Scientist: A binder has to compete with water for a protein surface where oily and charged groups lie side by side. Which side chains make that exchange worthwhile on GrpE from Hyphomicrobiales?

The target sequence is: MANDMEHDGQRAETAPETDVKPEARAEDNAVALASLITERDELKDRVLRTLAEMENLRRRTEREVADARTYAVTNFARDMLNAADNIRRALESVPAEAASTAEGPLKALIDGIELTERDLAKTLERHGVKLIEPQGQRFDPNRHQAMFEVPNAEVPNGTVVQVMQSGYVIGDRVLRPALVGVAKGGPKAAANPADAA

The starting design, a 90-residue minibinder, is: SNHGVTPEERARFERDLPALIAELKGDLSDDPSEEELQPILDKVEAFVKKQHEYLAAQALGKIKKELMYELNPDDQQTFIRLFRERFGPQ

In silico complex, binder last:
């Protein structure tokens, strides 16, 4: 009961409940307590649900940030592969014999382009982007894409004998498969060592 | 090894392949659709069918590389798929 001090010089006389039996007051208090416990339990449940929702949001946000970082790096790296391809094309535009005997300004240009290619490859490697080297290896459908078959009697069937576009991996994932020509018309690849014996 | 290619076959190939590549580059629009790529692939197919099978494989590799240079990355993916459907292993 709020006791009025200043404006009502009389206290307690206006108190609401003077005839309530002790037993009836105890029952009113018990009902009030039960209601408060119910409300507390409901609020506790709301807090627990909110905490669970916050944890779910935190986990989802962490995954979304990680995915965004991967996509940003992956897309940029994929675009940079066009530059790598163009550098390789520029070097390939010079016949191998002319490149090996080049002197003066042409040699300086070729050497500068080769240095640029190596520096780009190193930069890509610092970001987890590594060249796939498929020439002479067995075709791997996870890292290579066969564009056509090449007649070649000298190597096992399914050997990569032609590379039309370099492939790259980022971490443990393929950023771009190598586009390759695979051998056919040669020896059957050894599938079982017992058969090869 | 000459892979069974005669000097005459090699000389004709070395003359005709650059001419074909130049024609195909001229036929490409800036942003070709799949339908626009089919005639280009038809010309490639006609050319390679006339070649010794070793030279045909060389042509496919060279033509693919040269035309990829002319395409933006999205069109490159379309071209790779169509090229493989036409010329890829079974």
């Amino acid at each position: 009961m709020a006791n009025d001090m200043e404006h009502d010089g009389q206290r307690a006389e206006t108190a609401p409940e003077t005839d309530v039996k002790p037993e009836a007051r105890a029952e009113d208090n018990a009902v009030a307590l039960a209601s408060l416990i119910t409300e507390r339990d409901e609020l506790k449940d709301r807090v627990l649900r909110t905490l669970a929702e916050m944890e779910n949001l935190r986990r989802r946000t962490e995954r979304e940030v990680a995915d965004a970082r991967t996509y940003a790096v992956t897309n940029f790296a994929r675009d940079m592969l066009n530059a790598a391809d163009n550098i390789r094309r520029a070097l390939e535009s010079v016949p191998a014999e002319a490149a090996s005997t080049a002197e003066g300004p042409l040699k300086a240009l070729i050497d500068g382009i080769e240095l640029t290619e190596r520096d780009l490859a190193k930069t890509l490697e610092r970001h987890g982007v590594k060249l796939i080297e498929p020439q002479g290896q067995r075709f791997d459908p996870n890292r290579h894409q066969a564009m056509f078959e090449v007649p070649n009697a000298e190597v096992p069937n399914g050997t990569v004998v032609q590379v039309m576009q370099s492939g790259y991996v980022i971490g443990d994932r393929v950023l771009r498969p190598a586009l390759v020509g695979v051998a056919k018309g040669g020896p059957k690849a050894a599938a079982n060592p017992a058969d090869a014996a | 090894s000459n892979h069974g290619v005669t000097p005459e076959e090699r000389a004709r190939f070395e003359r005709d392949l650059p001419a074909l590549i130049a024609e195909l580059k001229g036929d490409l629009s800036d942003d070709p659709s799949e339908e626009e790529l089919q005639p280009i692939l038809d010309k490639v197919e006609a050319f390679v069918k006339k070649q010794h099978e070793y030279l045909a494989a060389q042509a496919l590799g060279k033509i693919k590389k040269e035309l990829m240079y002319e395409l933006n990355p999205d069109d490159q993916q379309t071209f790779i798929r169509l090229f493989r459907e036409r010329f890829g292993p079974q």

Colleague: Every structure and binding effect here is computed, not measured. Each mutation is made on the best design so far, the baseline, and compared with it.

Scientist: The starting design has no reliable placement on the target, so the contacts of its Pro39, in helix 2, are unknown. How does binding shift, if at all, with P39A?

Colleague: It is predicted to shift downward. The variant cannot be placed reliably either, so no contact explains the drop. Pro39 stays.

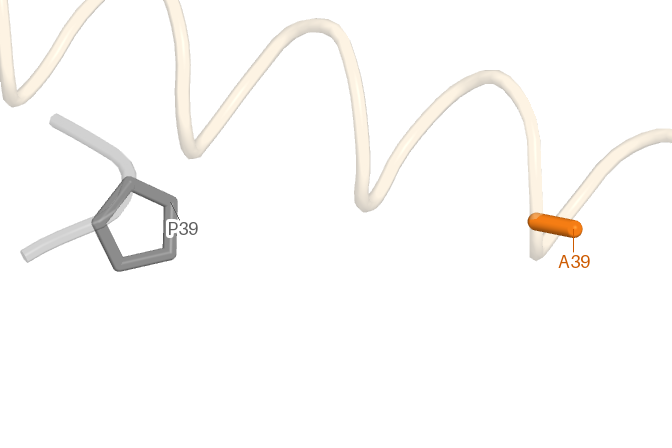
P39A, with the old side chain gray and the new one orange; target residues, blue in close-ups, are too distant to appear. In every panel, a dashed line is a polar contact in that particular model; the description keeps to bonds found in a majority of the models.

Scientist: Consider A57R in the binder's helix 3, where the alanine has no known partner. Does it raise, lower or preserve binding?

Colleague: It lowers predicted binding. Arginine adds length and positive charge, but the docking remains uncertain and the cause is unclear. Ala57 stays.

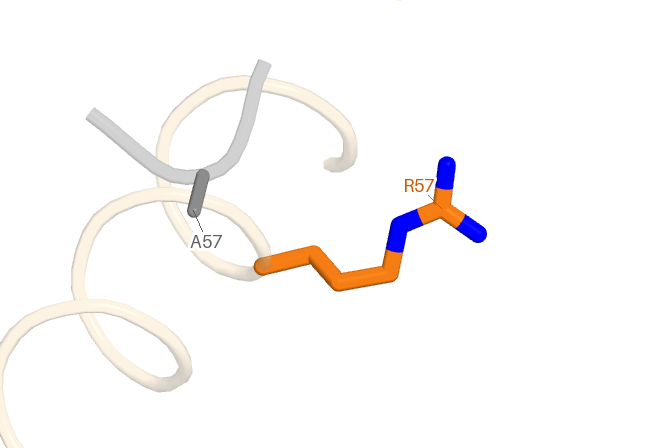
A57R, with no target residue near enough to draw.

Scientist: Tyr54, on the same helix, also has no assignable contacts. Does Y54I make a better or a worse binder?

Colleague: A worse one, by prediction. Trading the ring for a branched side chain still gives no dependable complex to interpret. The starting design remains the baseline.

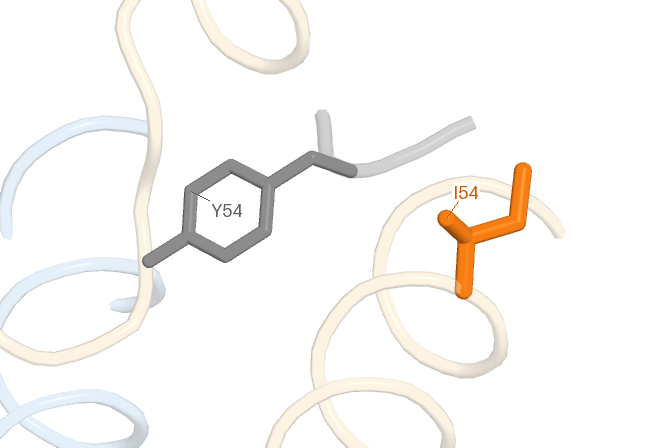
Y54I, with no target residue in drawing range.

Scientist: Its neighbour Glu53 likewise lacks a known partner. Does E53W weaken the interaction?

Colleague: No, the modelled interaction tightens greatly, and the binder now has a well-defined position. Trp53 rests against the target's Val150, Asn152, Ala153, Glu154, Val155 and Val161. Its broad indole ring probably covers nonpolar surface that suits a carboxylate poorly, especially beside an acidic residue. This design becomes the baseline.

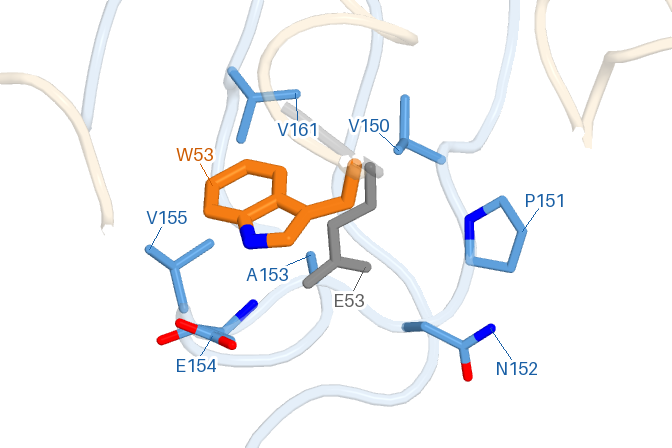
E53W beside target residues Val150 through Val155 and Val161.

Scientist: Phe83, in the binder's helix 4, lies against the target's Phe148 and Met164. Is binding impaired by F83W?

Colleague: Yes, predicted binding is severely impaired, and the placement becomes uncertain again. Both side chains are aromatic, so the likely trouble is fitting a larger ring into this space. Phe83 stays.

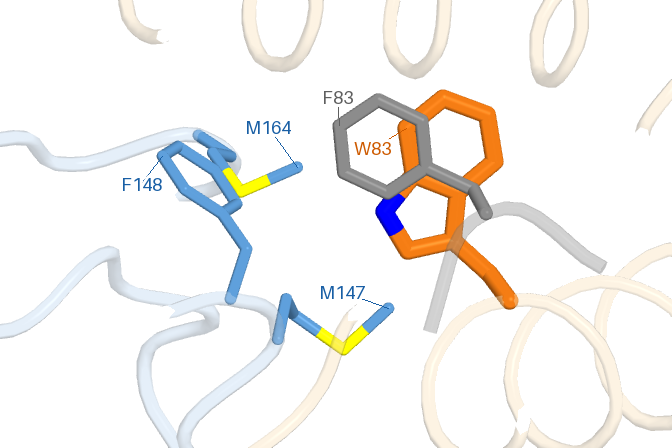
F83W with the target's Met147, Phe148 and Met164.

Scientist: Pro89, in the binder's C-terminal loop, touches the target's Ala146 and Glu149. Which way, if any, does P89Y shift binding?

Colleague: Sharply downward in the prediction, leaving no trustworthy arrangement of the two chains. Tyrosine may be too bulky, or the loop may need proline's restricted backbone. The baseline is unchanged.

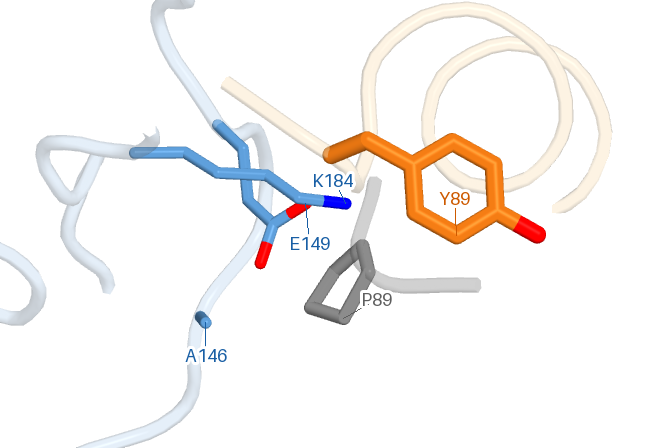
P89Y with the target's Ala146, Glu149 and Lys184.

Scientist: Consider P89N, which replaces that same contact with a small polar side chain. Does binding rise, fall or hold?

Colleague: Computed binding falls steeply, again without a reliable docking. Bulk alone cannot explain both results. More plausibly, proline's ring both stiffens the loop and fits compactly against the target. Pro89 stays.

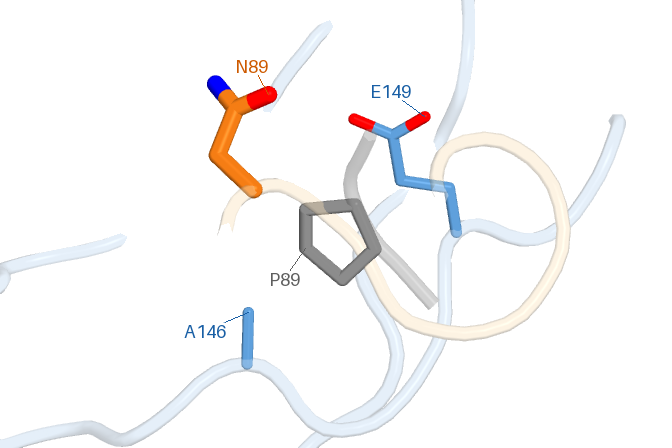
P89N with the target's Ala146 and Glu149.

Scientist: Tyr69, in the binder's helix 3, leans on the target's Arg89. Is the Y69R design a better or a worse binder?

Colleague: It is predicted to be much worse, and its contacts cannot be assigned. An aromatic ring can lie favorably against arginine, whereas a second arginine may repel it. Tyr69 is kept.

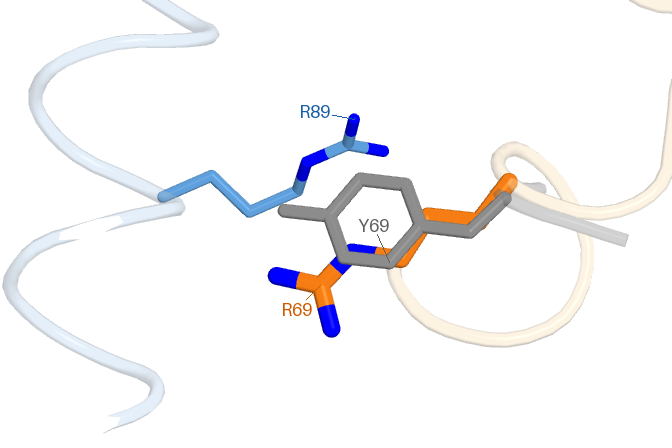
Y69R with the target's Arg89.

Scientist: Leu60, on the same binder helix, meets the target's Phe148. Does L60K weaken the interaction?

Colleague: Yes, the computed interaction weakens greatly, and the binder loses its defined position. Lysine probably brings a charge that needs water to a spot where leucine covers a nonpolar ring. Leu60 stays.

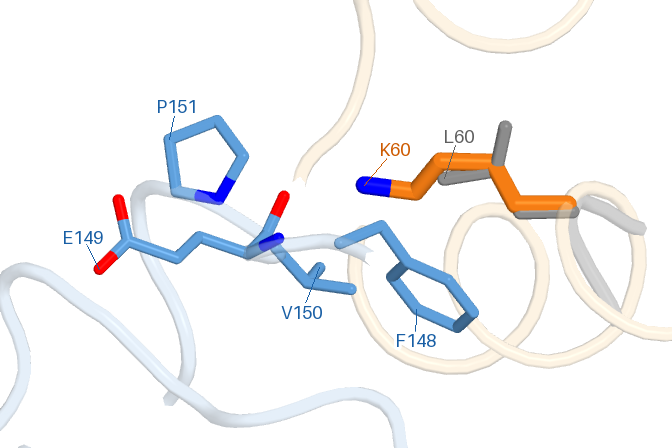
L60K with the target's Phe148, Glu149, Val150 and Pro151.

Scientist: The binder's Trp53 covers the target patch around Val150 and Val155. Is binding impaired by W53F?

Colleague: Yes, heavily, according to the prediction, with no dependable complex. Being aromatic and hydrophobic is apparently not enough, perhaps because a single ring spans too little of the patch. Trp53 stays.

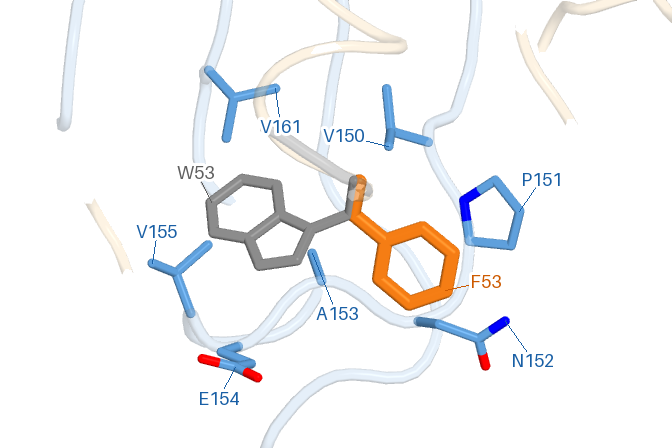
W53F beside target residues Val150 through Val155 and Val161.

Scientist: Gly61, in the binder's helix 3, only grazes the target's Phe148, Gln162 and Met164. How does binding shift with G61L?

Colleague: Far downward in the model, and the docking becomes doubtful. Light contact need not mean spare room: glycine may let the helix approach so closely that leucine cannot fit. Gly61 is retained.

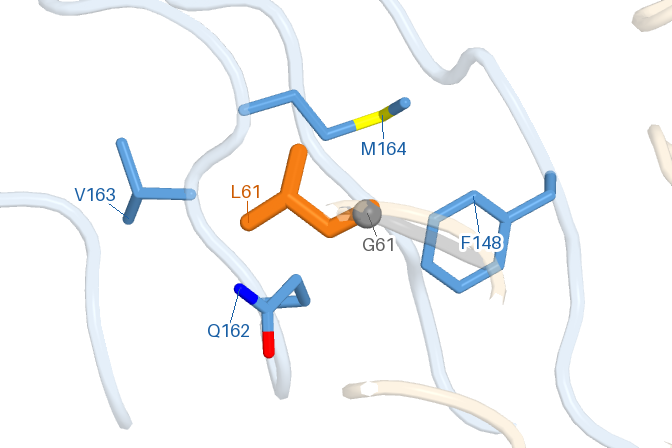
G61L with the target's Phe148, Gln162, Val163 and Met164.

Scientist: Consider Y69V, at the binder tyrosine that rests on the target's Arg89. Does it raise, lower or preserve binding?

Colleague: It greatly lowers predicted binding. The binder moves, and Val69 makes no consistent contact with the target. Valine is uncharged, so repulsion cannot explain both replacements here. Losing the ring's reach and flat face is the likelier common cause. Tyr69 stays.

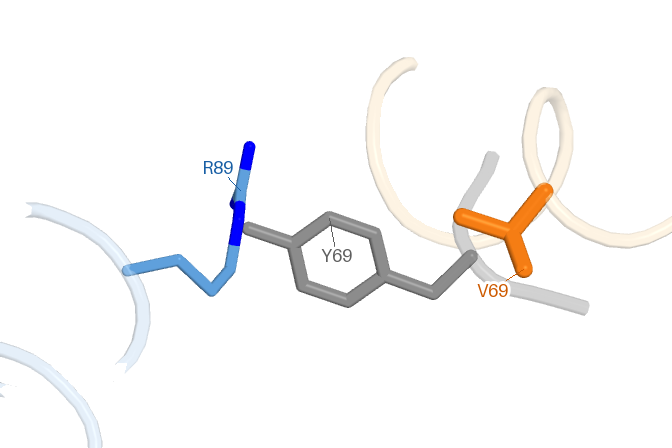
Y69V with the target's Arg89.

Scientist: W53H puts a different nitrogen-bearing ring where the binder's tryptophan meets the target's Val150 patch. Is that a better or a worse binder?

Colleague: A far worse one is predicted, with no secure placement. Neither polar histidine nor nonpolar phenylalanine substitutes for tryptophan, which suggests that the size and shape of its fused rings matter. The baseline holds.

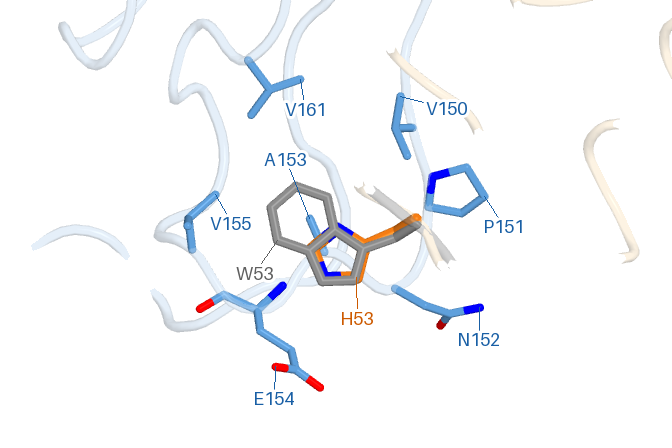
W53H beside target residues Val150 through Val155 and Val161.

Scientist: Arg84, in the binder's helix 4, hydrogen-bonds to the backbone of the target's Ala146 and lies along Met147. Does R84S weaken the interaction?

Colleague: Yes, it is expected to weaken greatly, and the bound arrangement becomes uncertain. Serine can form hydrogen bonds, but is probably too short to reach that backbone or cover the methionine. Arg84 stays.

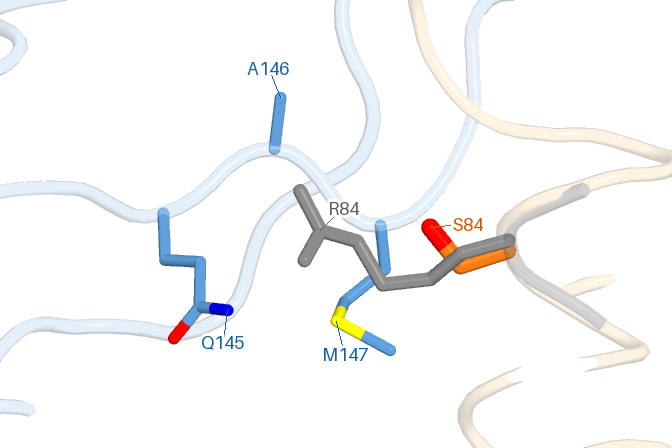
R84S with the target's Gln145, Ala146 and Met147.

Scientist: Lys64, in the binder's helix 3, sits against the target's Met164. Is binding impaired by K64L?

Colleague: Not at all; predicted binding is enhanced. Leu64 touches both Met147 and Met164 of the target, probably offering them a nonpolar partner without the cost of burying a charge.

The binder also repositions. Its Ile80 gains contact with the target's Met147 and Leu179, and its Gly88 forms a backbone-to-backbone hydrogen bond with Met147. Meanwhile Trp53 leaves the target's Val161, and Phe83 leaves Phe148 and Met164. The gain may therefore reflect the whole rearrangement. K64L joins E53W in the baseline.

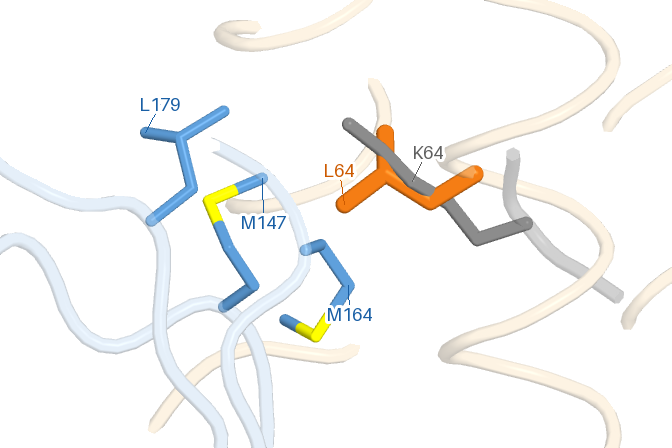
K64L with the target's Met147, Met164 and Leu179.

Scientist: Phe87, in the binder's helix 4, just brushes the target's Met147, Phe148 and Glu149. How does binding shift, if at all, with F87L?

Colleague: Strongly downward in the prediction. Leu87 still skims Met147 and Phe148, but the binder's Trp53 loses the target's Val150, and Gly88 loses its hydrogen bond to Met147. The local contacts hardly explain so large a drop; the ring may help hold other parts of the binder in position. Phe87 stays.

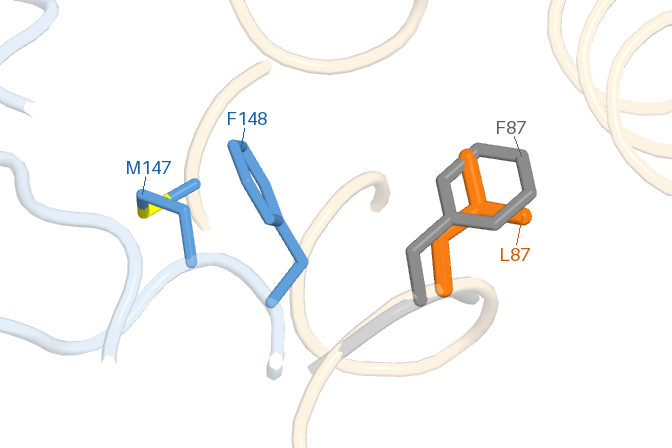
F87L with the target's Met147 and Phe148.

Scientist: Which design is best overall?

Colleague: The one carrying E53W and K64L. It is predicted to bind far better than the start, and its interface is modelled with confidence.

Its sequence is: SNHGVTPEERARFERDLPALIAELKGDLSDDPSEEELQPILDKVEAFVKKQHWYLAAQALGKILKELMYELNPDDQQTFIRLFRERFGPQ

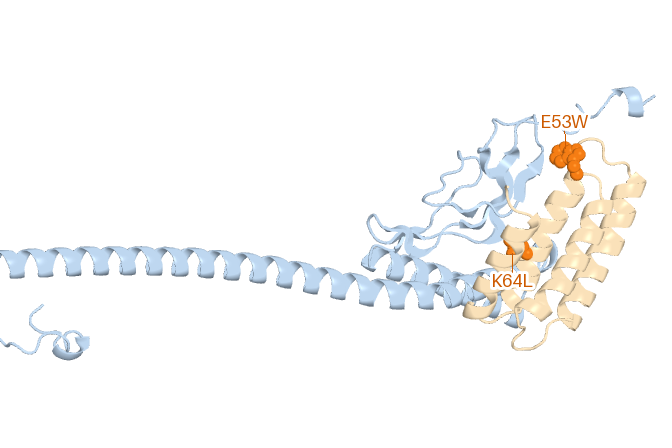
The whole final complex, with the target pale blue, the binder pale orange, and the changed side chains, Trp53 and Leu64, as orange spheres.

Scientist: What does this target want from a binder?

Colleague: The predictions favor closely fitted nonpolar side chains over the target's strands and the adjoining loop. On the binder, that means tryptophan at 53 against the target's Val150 and Pro151, leucine at 60 against Phe148, and leucine at 64 against Met147 and Met164. The binder's Ile80 and Phe83 also cover Met147.

Around that core, they favor an aromatic ring at binder position 69, where tyrosine lies against the target's Asp85 and Arg89 and hydrogen-bonds to Gln165. Position 84 suits a long hydrogen-bond donor that reaches the backbone of the target's Ala146. In the binder's tail, Gly88 pairs with the Met147 backbone, and proline is preferred at 89. Modelled salt bridges join binder Lys65 to target Glu92 and binder Glu70 to target Arg89, though no mutation tests their worth.

The predictions argue against lysine at 60 or 64, smaller rings at 53, extra bulk at 61 or 83, and short side chains at 69 or 84. They also favor keeping Gly61 and Phe87, even though both touch the target only lightly.